Engineer: An arginine on a helix of our target, the bacterial PTS sugar transporter subunit IIA, meets two helices of a 73-residue minibinder.

Target: MKLMDFLIPDAVEPNMKSTNKTDAIKELVALLKSAGAISNYDAVAKAILDREELGSTGIGEGIAVPHGKSELVDRVVAAFGRSEKGIDFQSEQDNIPARLIFLLVAPSGSSGPHLLALARISRLLRSKEFREKLLKSKSKSEILEIFRSED

Starting binder: QSSLRWLVRFAADFAGIDRTTARAAAEAFEDDDDVDDEELDDDVEEIASAPSDSEAKRRFLRMYERIKRRRRQ

Computed backbone of the complex, before any changes:
Amino acid sequence: MKLMDFLIPDAVEPNMKSTNKTDAIKELVALLKSAGAISNYDAVAKAILDREELGSTGIGEGIAVPHGKSELVDRVVAAFGRSEKGIDFQSEQDNIPARLIFLLVAPSGSSGPHLLALARISRLLRSKEFREKLLKSKSKSEILEIFRSED
Amino acid sequence: QSSLRWLVRFAADFAGIDRTTARAAAEAFEDDDDVDDEELDDDVEEIASAPSDSEAKRRFLRMYERIKRRRRQ
Repeated sequence: MKLMDFLIPDAVEPNMKSTNKTDAIKELVALLKSAGAISNYDAVAKAILDREELGSTGIGEGIAVPHGKSELVDRVVAAFGRSEKGIDFQSEQDNIPARLIFLLVAPSGSSGPHLLALARISRLLRSKEFREKLLKSKSKSEILEIFRSED
Repeated sequence: QSSLRWLVRFAADFAGIDRTTARAAAEAFEDDDDVDDEELDDDVEEIASAPSDSEAKRRFLRMYERIKRRRRQ
């Protein structure tokens, strides 16, 4: 599974406005809605926020992967956001605010593609070079080119 | 890395592993200095590609037993 198989190009935000975890999730769900990847903002936002309450999806090193399941999608879809100041995702791993945020929505009843998407993101983000390229990018177009070049 | 610990928890949820076992497994992976990142990624991909829920559970538990045996030595 390649990153561009599930990342929605129109749902990439290089300059997130949110300053807290709840607003960050809402901002990225709104991007998926605007991009036409989901049909119901409220249902998807609730699913991801409910999952986040069970345990933080801040995975450390400035990265968060908020995610949830919805009957409203028939495949995994993802949005990406970058926060210049970082957002506290209350990671158990370290105290580094999340500056790179991948939000995923997966179909209800099948988690295989969801797990594979998370594994792909995790593998790419282990590269410090890849993370630094994303942090230094100047535009949505540049971010998308970074994603395509690593696929 | 910390990102791989979260993959163990996500894989446990996928495989239908009870929460107590899932937490113990994630802790075992985090405490094991010999866990290779690529080894864990391969295990997770095998679990994700399982053709059934029962096979996913079997693959997860096999992975967890391997780590437990390594720690006993």

Analyst: That is Arg126. Binder helix 1 lies along target residues including Ile59, Leu115 and Leu118, while helix 3 faces Leu116 and Arg123. Every residue we discuss numbered above 50 is the target's, and the rest are the binder's. All structures and shifts in binding here are computed, not measured.

Engineer: Each step alters the parent, the best design so far. Would p.Phe14Lys with p.Arg19Ala loosen the predicted grip?

Analyst: Yes, so the parent stays. Phe14 rests against Ser111, Gly112 and Leu115. Lysine keeps only Ser111 and sits near Lys69, suggesting lost packing and charge repulsion. Position 19 makes no lasting contact either way.

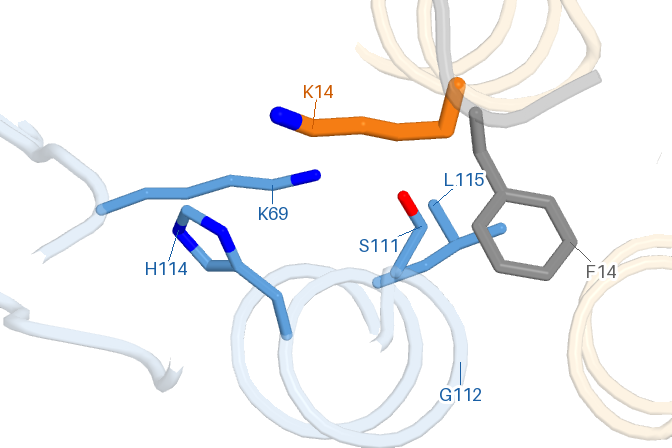
p.Phe14Lys near Lys69, Ser111 and Leu115, with the old side chain gray, the new orange and target residues blue. In every panel, a dashed line is a polar contact in that particular model; the description keeps to bonds found in a majority of the models.

Engineer: Do p.Ser3Leu and p.Glu38Asp make a better binder?

Analyst: Yes, in the model, and both carry forward. Where serine only grazes the target, Leu3 nestles against Ile59, Ile63, Leu125 and Arg126, a largely hydrophobic patch. Asp38 adds a salt bridge to Arg123. Either could contribute.

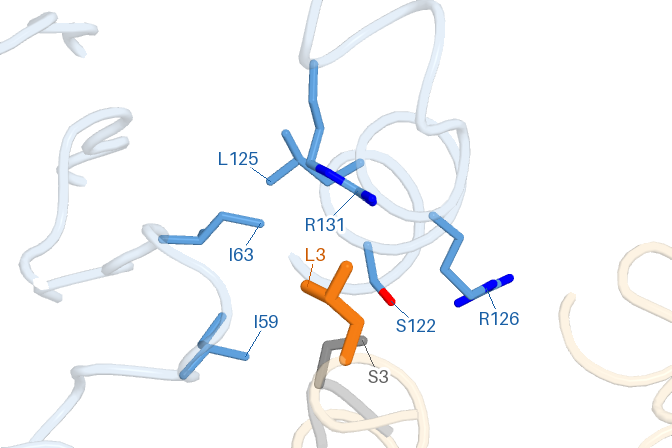
p.Ser3Leu among Ile59, Ile63, Leu125 and Arg126.

Engineer: Do p.Leu3Met and p.Phe14Ile improve predicted binding?

Analyst: No, they're roughly neutral and aren't kept. Met3 retains only Leu125, while Ile14 reaches His114 and Leu118 and makes backbone hydrogen bonds with Lys69 and Ser111. Gains and losses may cancel.

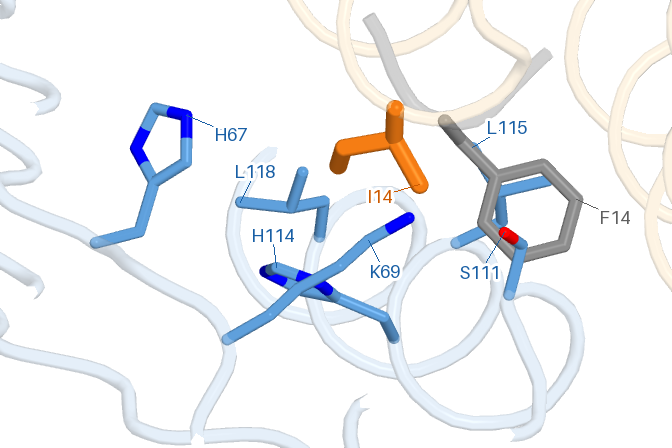
p.Phe14Ile near Lys69, Ser111 and Leu118, with the old binder laid onto the new pose.

Engineer: Would a variant with p.Phe10Met, p.Asp37Gly and p.Ile47Asn lose grip?

Analyst: Yes, it's predicted to be far worse, with no reliable placement on the target, so it's dropped. In the parent, Phe10 touches His67, His114, Leu115 and Leu118, Asp37 pairs with Arg126, and Ile47 skims Leu115. Glycine removes a charge and asparagine may disturb helix 3's packing, but no culprit is isolated.

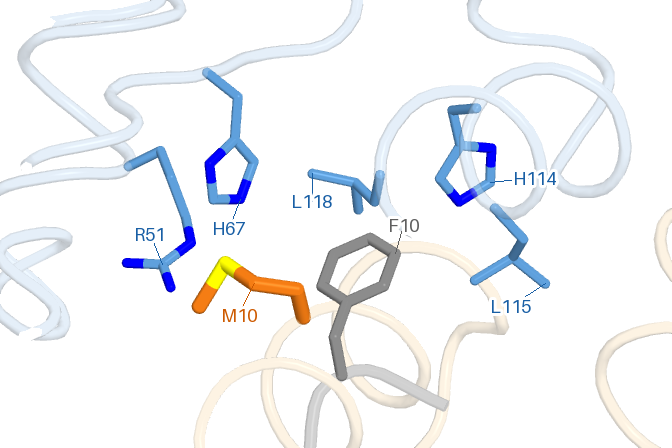
p.Phe10Met with His67, His114, Leu115 and Leu118.

Engineer: Do p.Asp37Leu and p.Asp41Glu make a better binder?

Analyst: No, a worse one by prediction, and the parent stands. Glu41 preserves the salt bridge to Arg123. Leu37 touches Arg126 but cannot pair with its charge as aspartate does, which is the likelier cost.

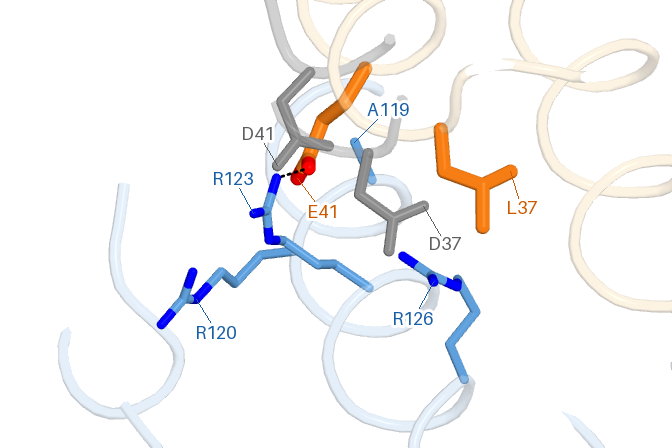
p.Asp37Leu and p.Asp41Glu beside Arg123 and Arg126.

Engineer: Does p.Trp6Phe improve binding?

Analyst: Yes, the prediction improves, giving a new parent. Both rings contact Ile59 and Val65, but phenylalanine trades Leu118 for His67. The smaller ring perhaps fits this hollow more comfortably.

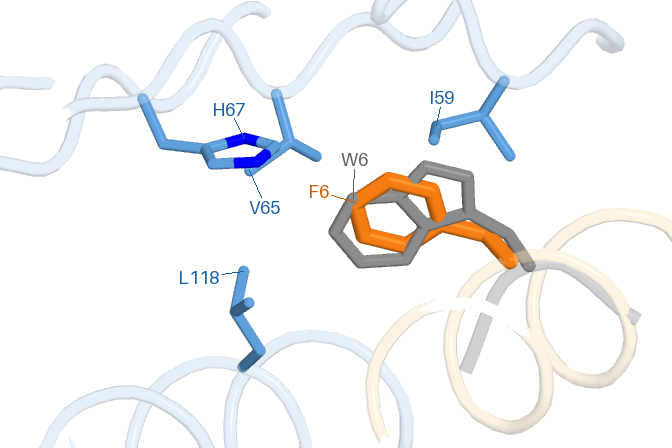
p.Trp6Phe among Ile59, Val65, His67 and Leu118.

Engineer: With p.Ser2Pro, p.Phe14His and p.Glu30Gly, would the grip loosen?

Analyst: No, it's expected to tighten, and all three carry forward. His14 keeps a ring against Leu115 and adds a hydrogen bond to Ser111. Pro2 swaps a hydrogen bond to Glu61 for packing, and proline often suits a helix's start. Gly30 gives up a faint touch on Gln93. The credit can't be divided.

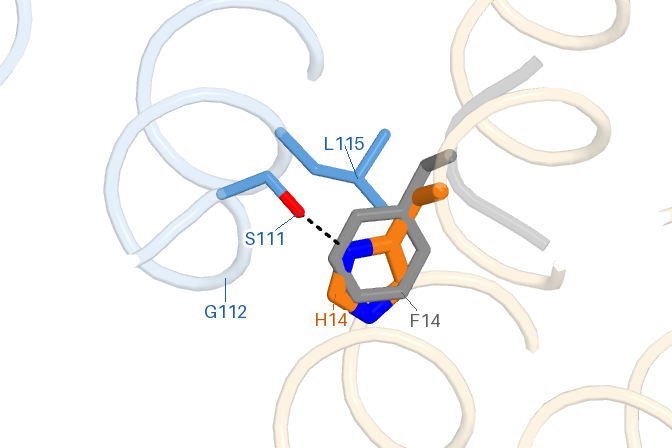
p.Phe14His beside Ser111, Gly112 and Leu115.

Engineer: Do p.Leu4Asp and p.Leu7Trp make a better binder?

Analyst: No, a far worse one in the model, so neither stays. Asp4 replaces packing against Arg126 with a salt bridge. Leu7 sits against Leu118 and Ala119, which tryptophan only brushes, and binder residues 1, 2 and 6 also lose contacts. The bulky ring may push helix 1 away.

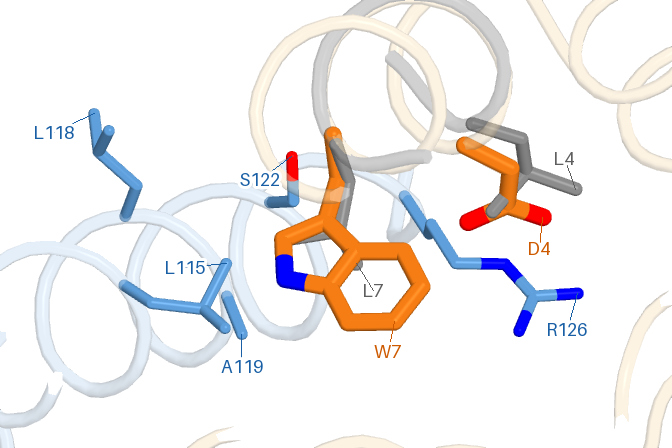
p.Leu4Asp and p.Leu7Trp near Leu118, Ala119 and Arg126.

Engineer: Do p.Gln1Asp and p.Ala48Ile improve predicted binding?

Analyst: No, they make it much worse, leaving no trustworthy bound arrangement, and are discarded. The parent's Gln1 touches Arg126, and Ala48 fits against Gly112, Leu115 and Leu116. A spot facing glycine plausibly lacks room for branched isoleucine, though that change isn't isolated.

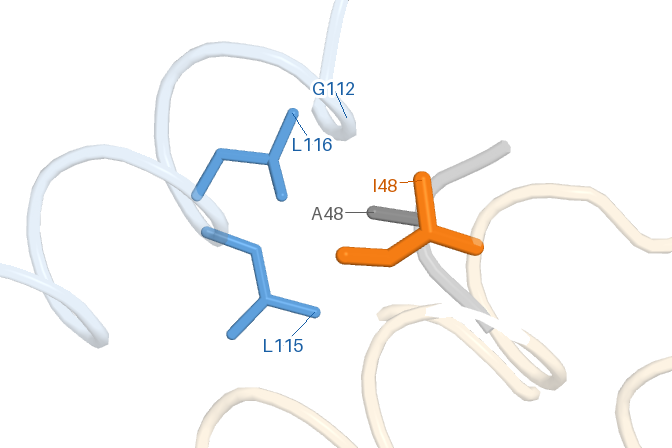
p.Ala48Ile with Gly112, Leu115 and Leu116.

Engineer: Would p.Val44Ala lose grip?

Analyst: Yes, the predicted loss is large, so valine stays. It presses on Leu115, which alanine scarcely reaches. Binder Ile47 picks up contact there, but apparently can't replace the two missing methyl groups.

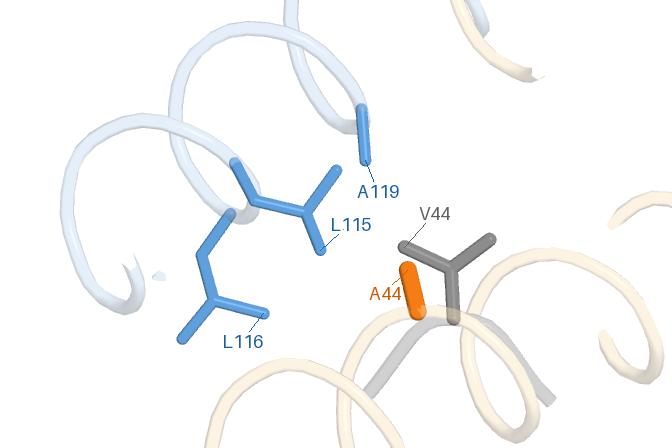
p.Val44Ala facing Leu115, Leu116 and Ala119.

Engineer: Does p.Leu4Met make a better binder?

Analyst: No, it's no different in the model, and leucine remains. Both lie against Arg126, whose hydrocarbon stem seems to accept either nonpolar chain.

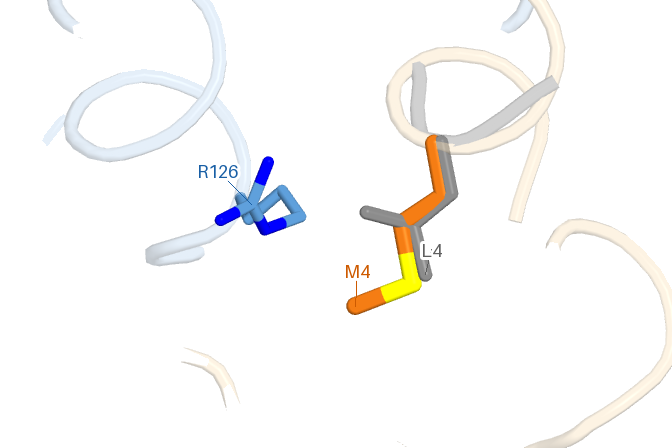
p.Leu4Met beside Arg126.

Engineer: Do p.Phe10Ser and p.Asp37Glu improve binding?

Analyst: Yes, as predicted, and this becomes the parent. Ser10 gives up most of the ring's contact with His114, Leu115 and Leu118, while Glu37 keeps the Arg126 salt bridge. New backbone hydrogen bonds link Leu3 to Ser122 and His14 to Ser111. Helix 1 may settle better, but neither change is isolated.

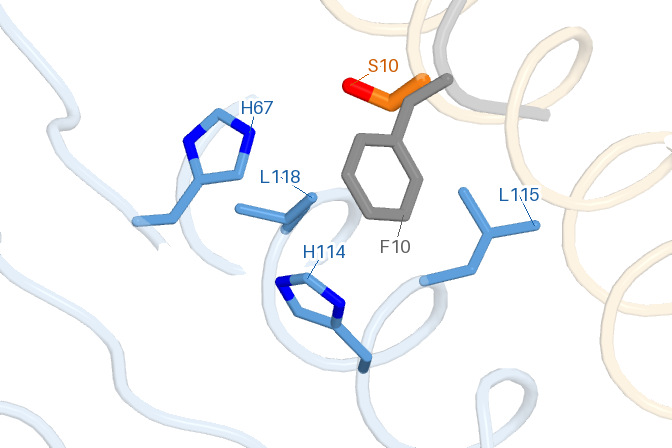
p.Phe10Ser near His114, Leu115 and Leu118.

Engineer: Would p.Phe6Val lose grip?

Analyst: Yes, the modelled grip loosens, so phenylalanine stays. Valine holds Ile59 but loses Val65 and Leu118, and both new backbone hydrogen bonds vanish. Since tryptophan also trails phenylalanine, this hollow seems to prefer an intermediate size.

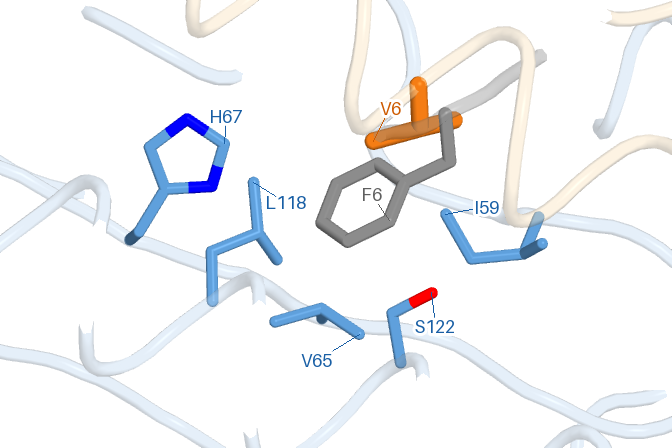
p.Phe6Val among Ile59, Val65 and Leu118.

Engineer: Do p.Asp13Glu and p.Asp32Ser make a better binder?

Analyst: No, the prediction is about level, and the parent stands. Asp13 has no lasting contact, and the longer glutamate just grazes Arg51. Loop position 32 stays off the interface.

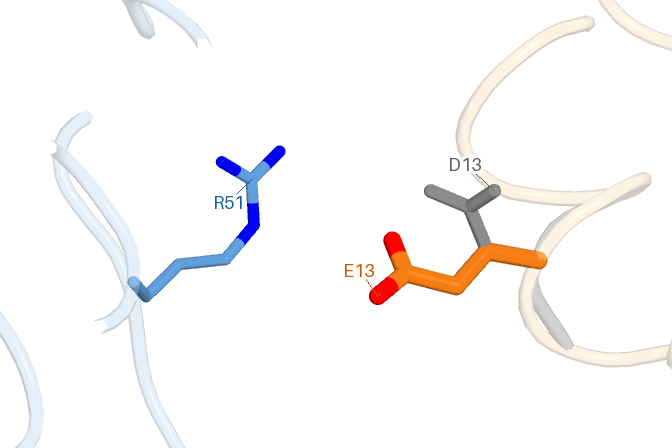
p.Asp13Glu near Arg51.

Engineer: Do p.Ser10Met and p.Asp32Ser improve predicted binding?

Analyst: No, they're roughly neutral and aren't adopted. Met10 reaches His67 and Leu118, with position 32 again uninvolved. Filling this space apparently adds little.

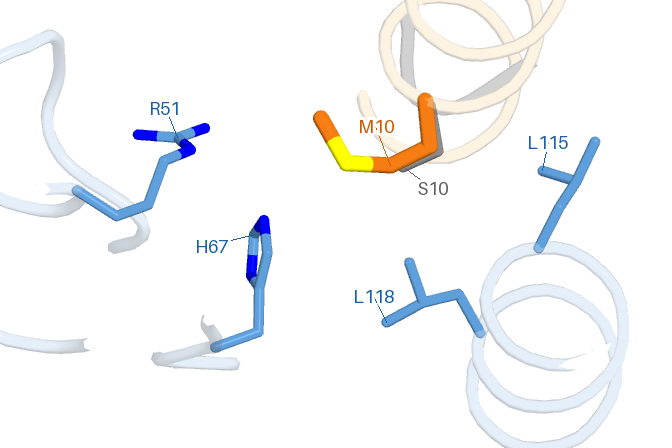
p.Ser10Met near His67 and Leu118.

Engineer: Would p.Arg5His with p.Asp13Glu lose grip?

Analyst: No, the expected grip is about the same, so the parent remains. His5 loses arginine's hydrogen bond and most of its contact with Gln93, while Glu13 now forms a salt bridge to Arg51. These may offset, or both may matter little.

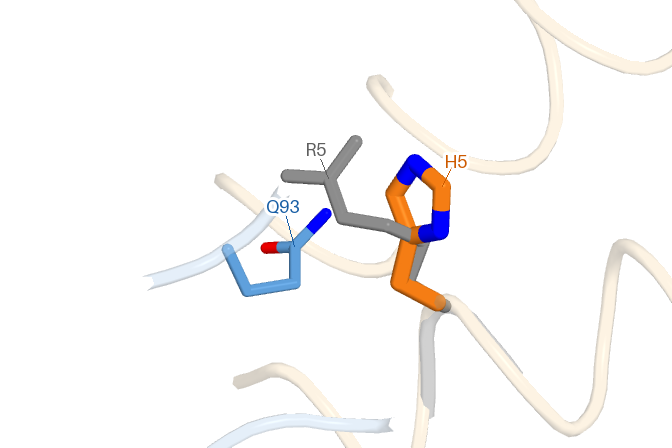
p.Arg5His beside Gln93.

Engineer: Do p.Arg5His and p.Ser10Met make a better binder?

Analyst: No, it's computed to be no different, and neither is kept. His5 again loses the Gln93 bond, and Met10 meets His67 and Leu118. With each also neutral in another pairing, both positions look tolerant.

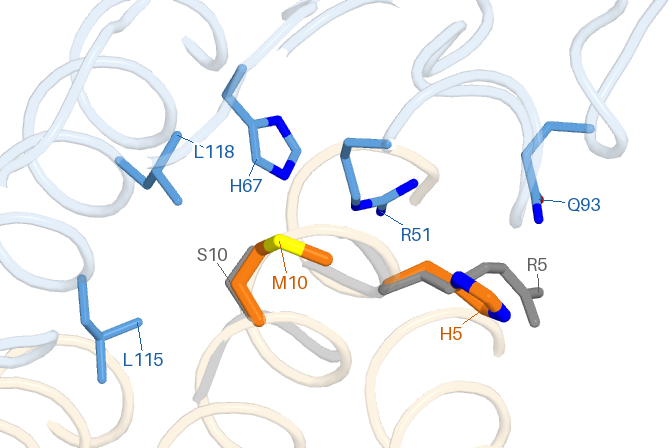
p.Arg5His and p.Ser10Met near Gln93, His67 and Leu118.

Engineer: Do p.Leu3Gly, p.Ser10Gln and p.Glu45His improve binding?

Analyst: No, predicted binding worsens, so they're dropped. Gly3 keeps the backbone bond to Ser122 but abandons Ile59, Leu125 and Arg126. Gln10 gains Leu118, and His45 touches Leu116 as glutamate does. The emptied patch at position 3 is the likeliest cause.

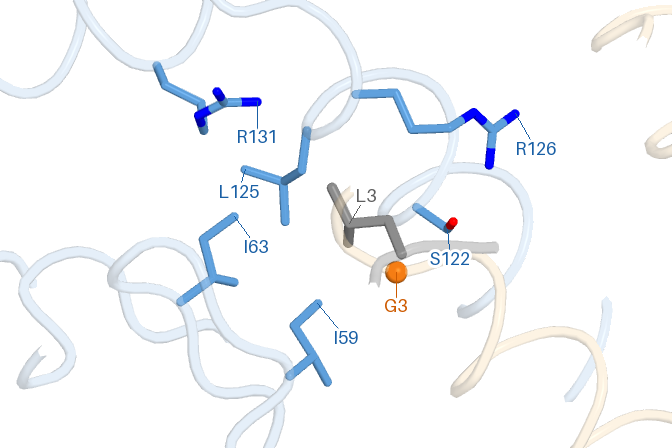
p.Leu3Gly near Ile59, Ser122, Leu125 and Arg126.

Engineer: Which design comes out best?

Analyst: The parent from the step with p.Phe10Ser and p.Asp37Glu. It also carries p.Ser2Pro, p.Ser3Leu, p.Trp6Phe, p.Phe14His, p.Glu30Gly and p.Glu38Asp. Its predicted binding is far better than the starting design's, with a confidently modelled interface.

Final binder: QPLLRFLVRSAADHAGIDRTTARAAAEAFGDDDDVDEDELDDDVEEIASAPSDSEAKRRFLRMYERIKRRRRQ

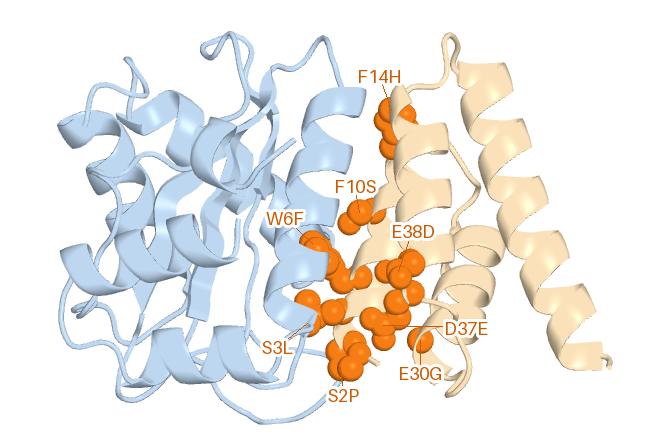
The final complex, target pale blue and binder pale orange, with side chains that differ from the start as orange spheres.

Engineer: So what does this target want?

Analyst: The predictions favor nonpolar side chains of the right size. The clearest cases are Phe6 against Ile59, Val65 and Leu118, and Val44 against Leu115. Evidence from combined changes supports Leu3 against Ile59 and Leu125, Leu7 against Ala119, and small Ala48 opposite Gly112.

Around that core, they favor acids at 37 and 41 for Arg126 and Arg123, histidine at 14 for Ser111, and leucine or methionine at 4. Positions 5, 10, 13 and 32 look more forgiving.

They argue against shrinking 6 or 44 and, less certainly, against stripping the side chain from 3, crowding 7 or 48, removing the charge at 37, or placing a positive charge at 14 near Lys69.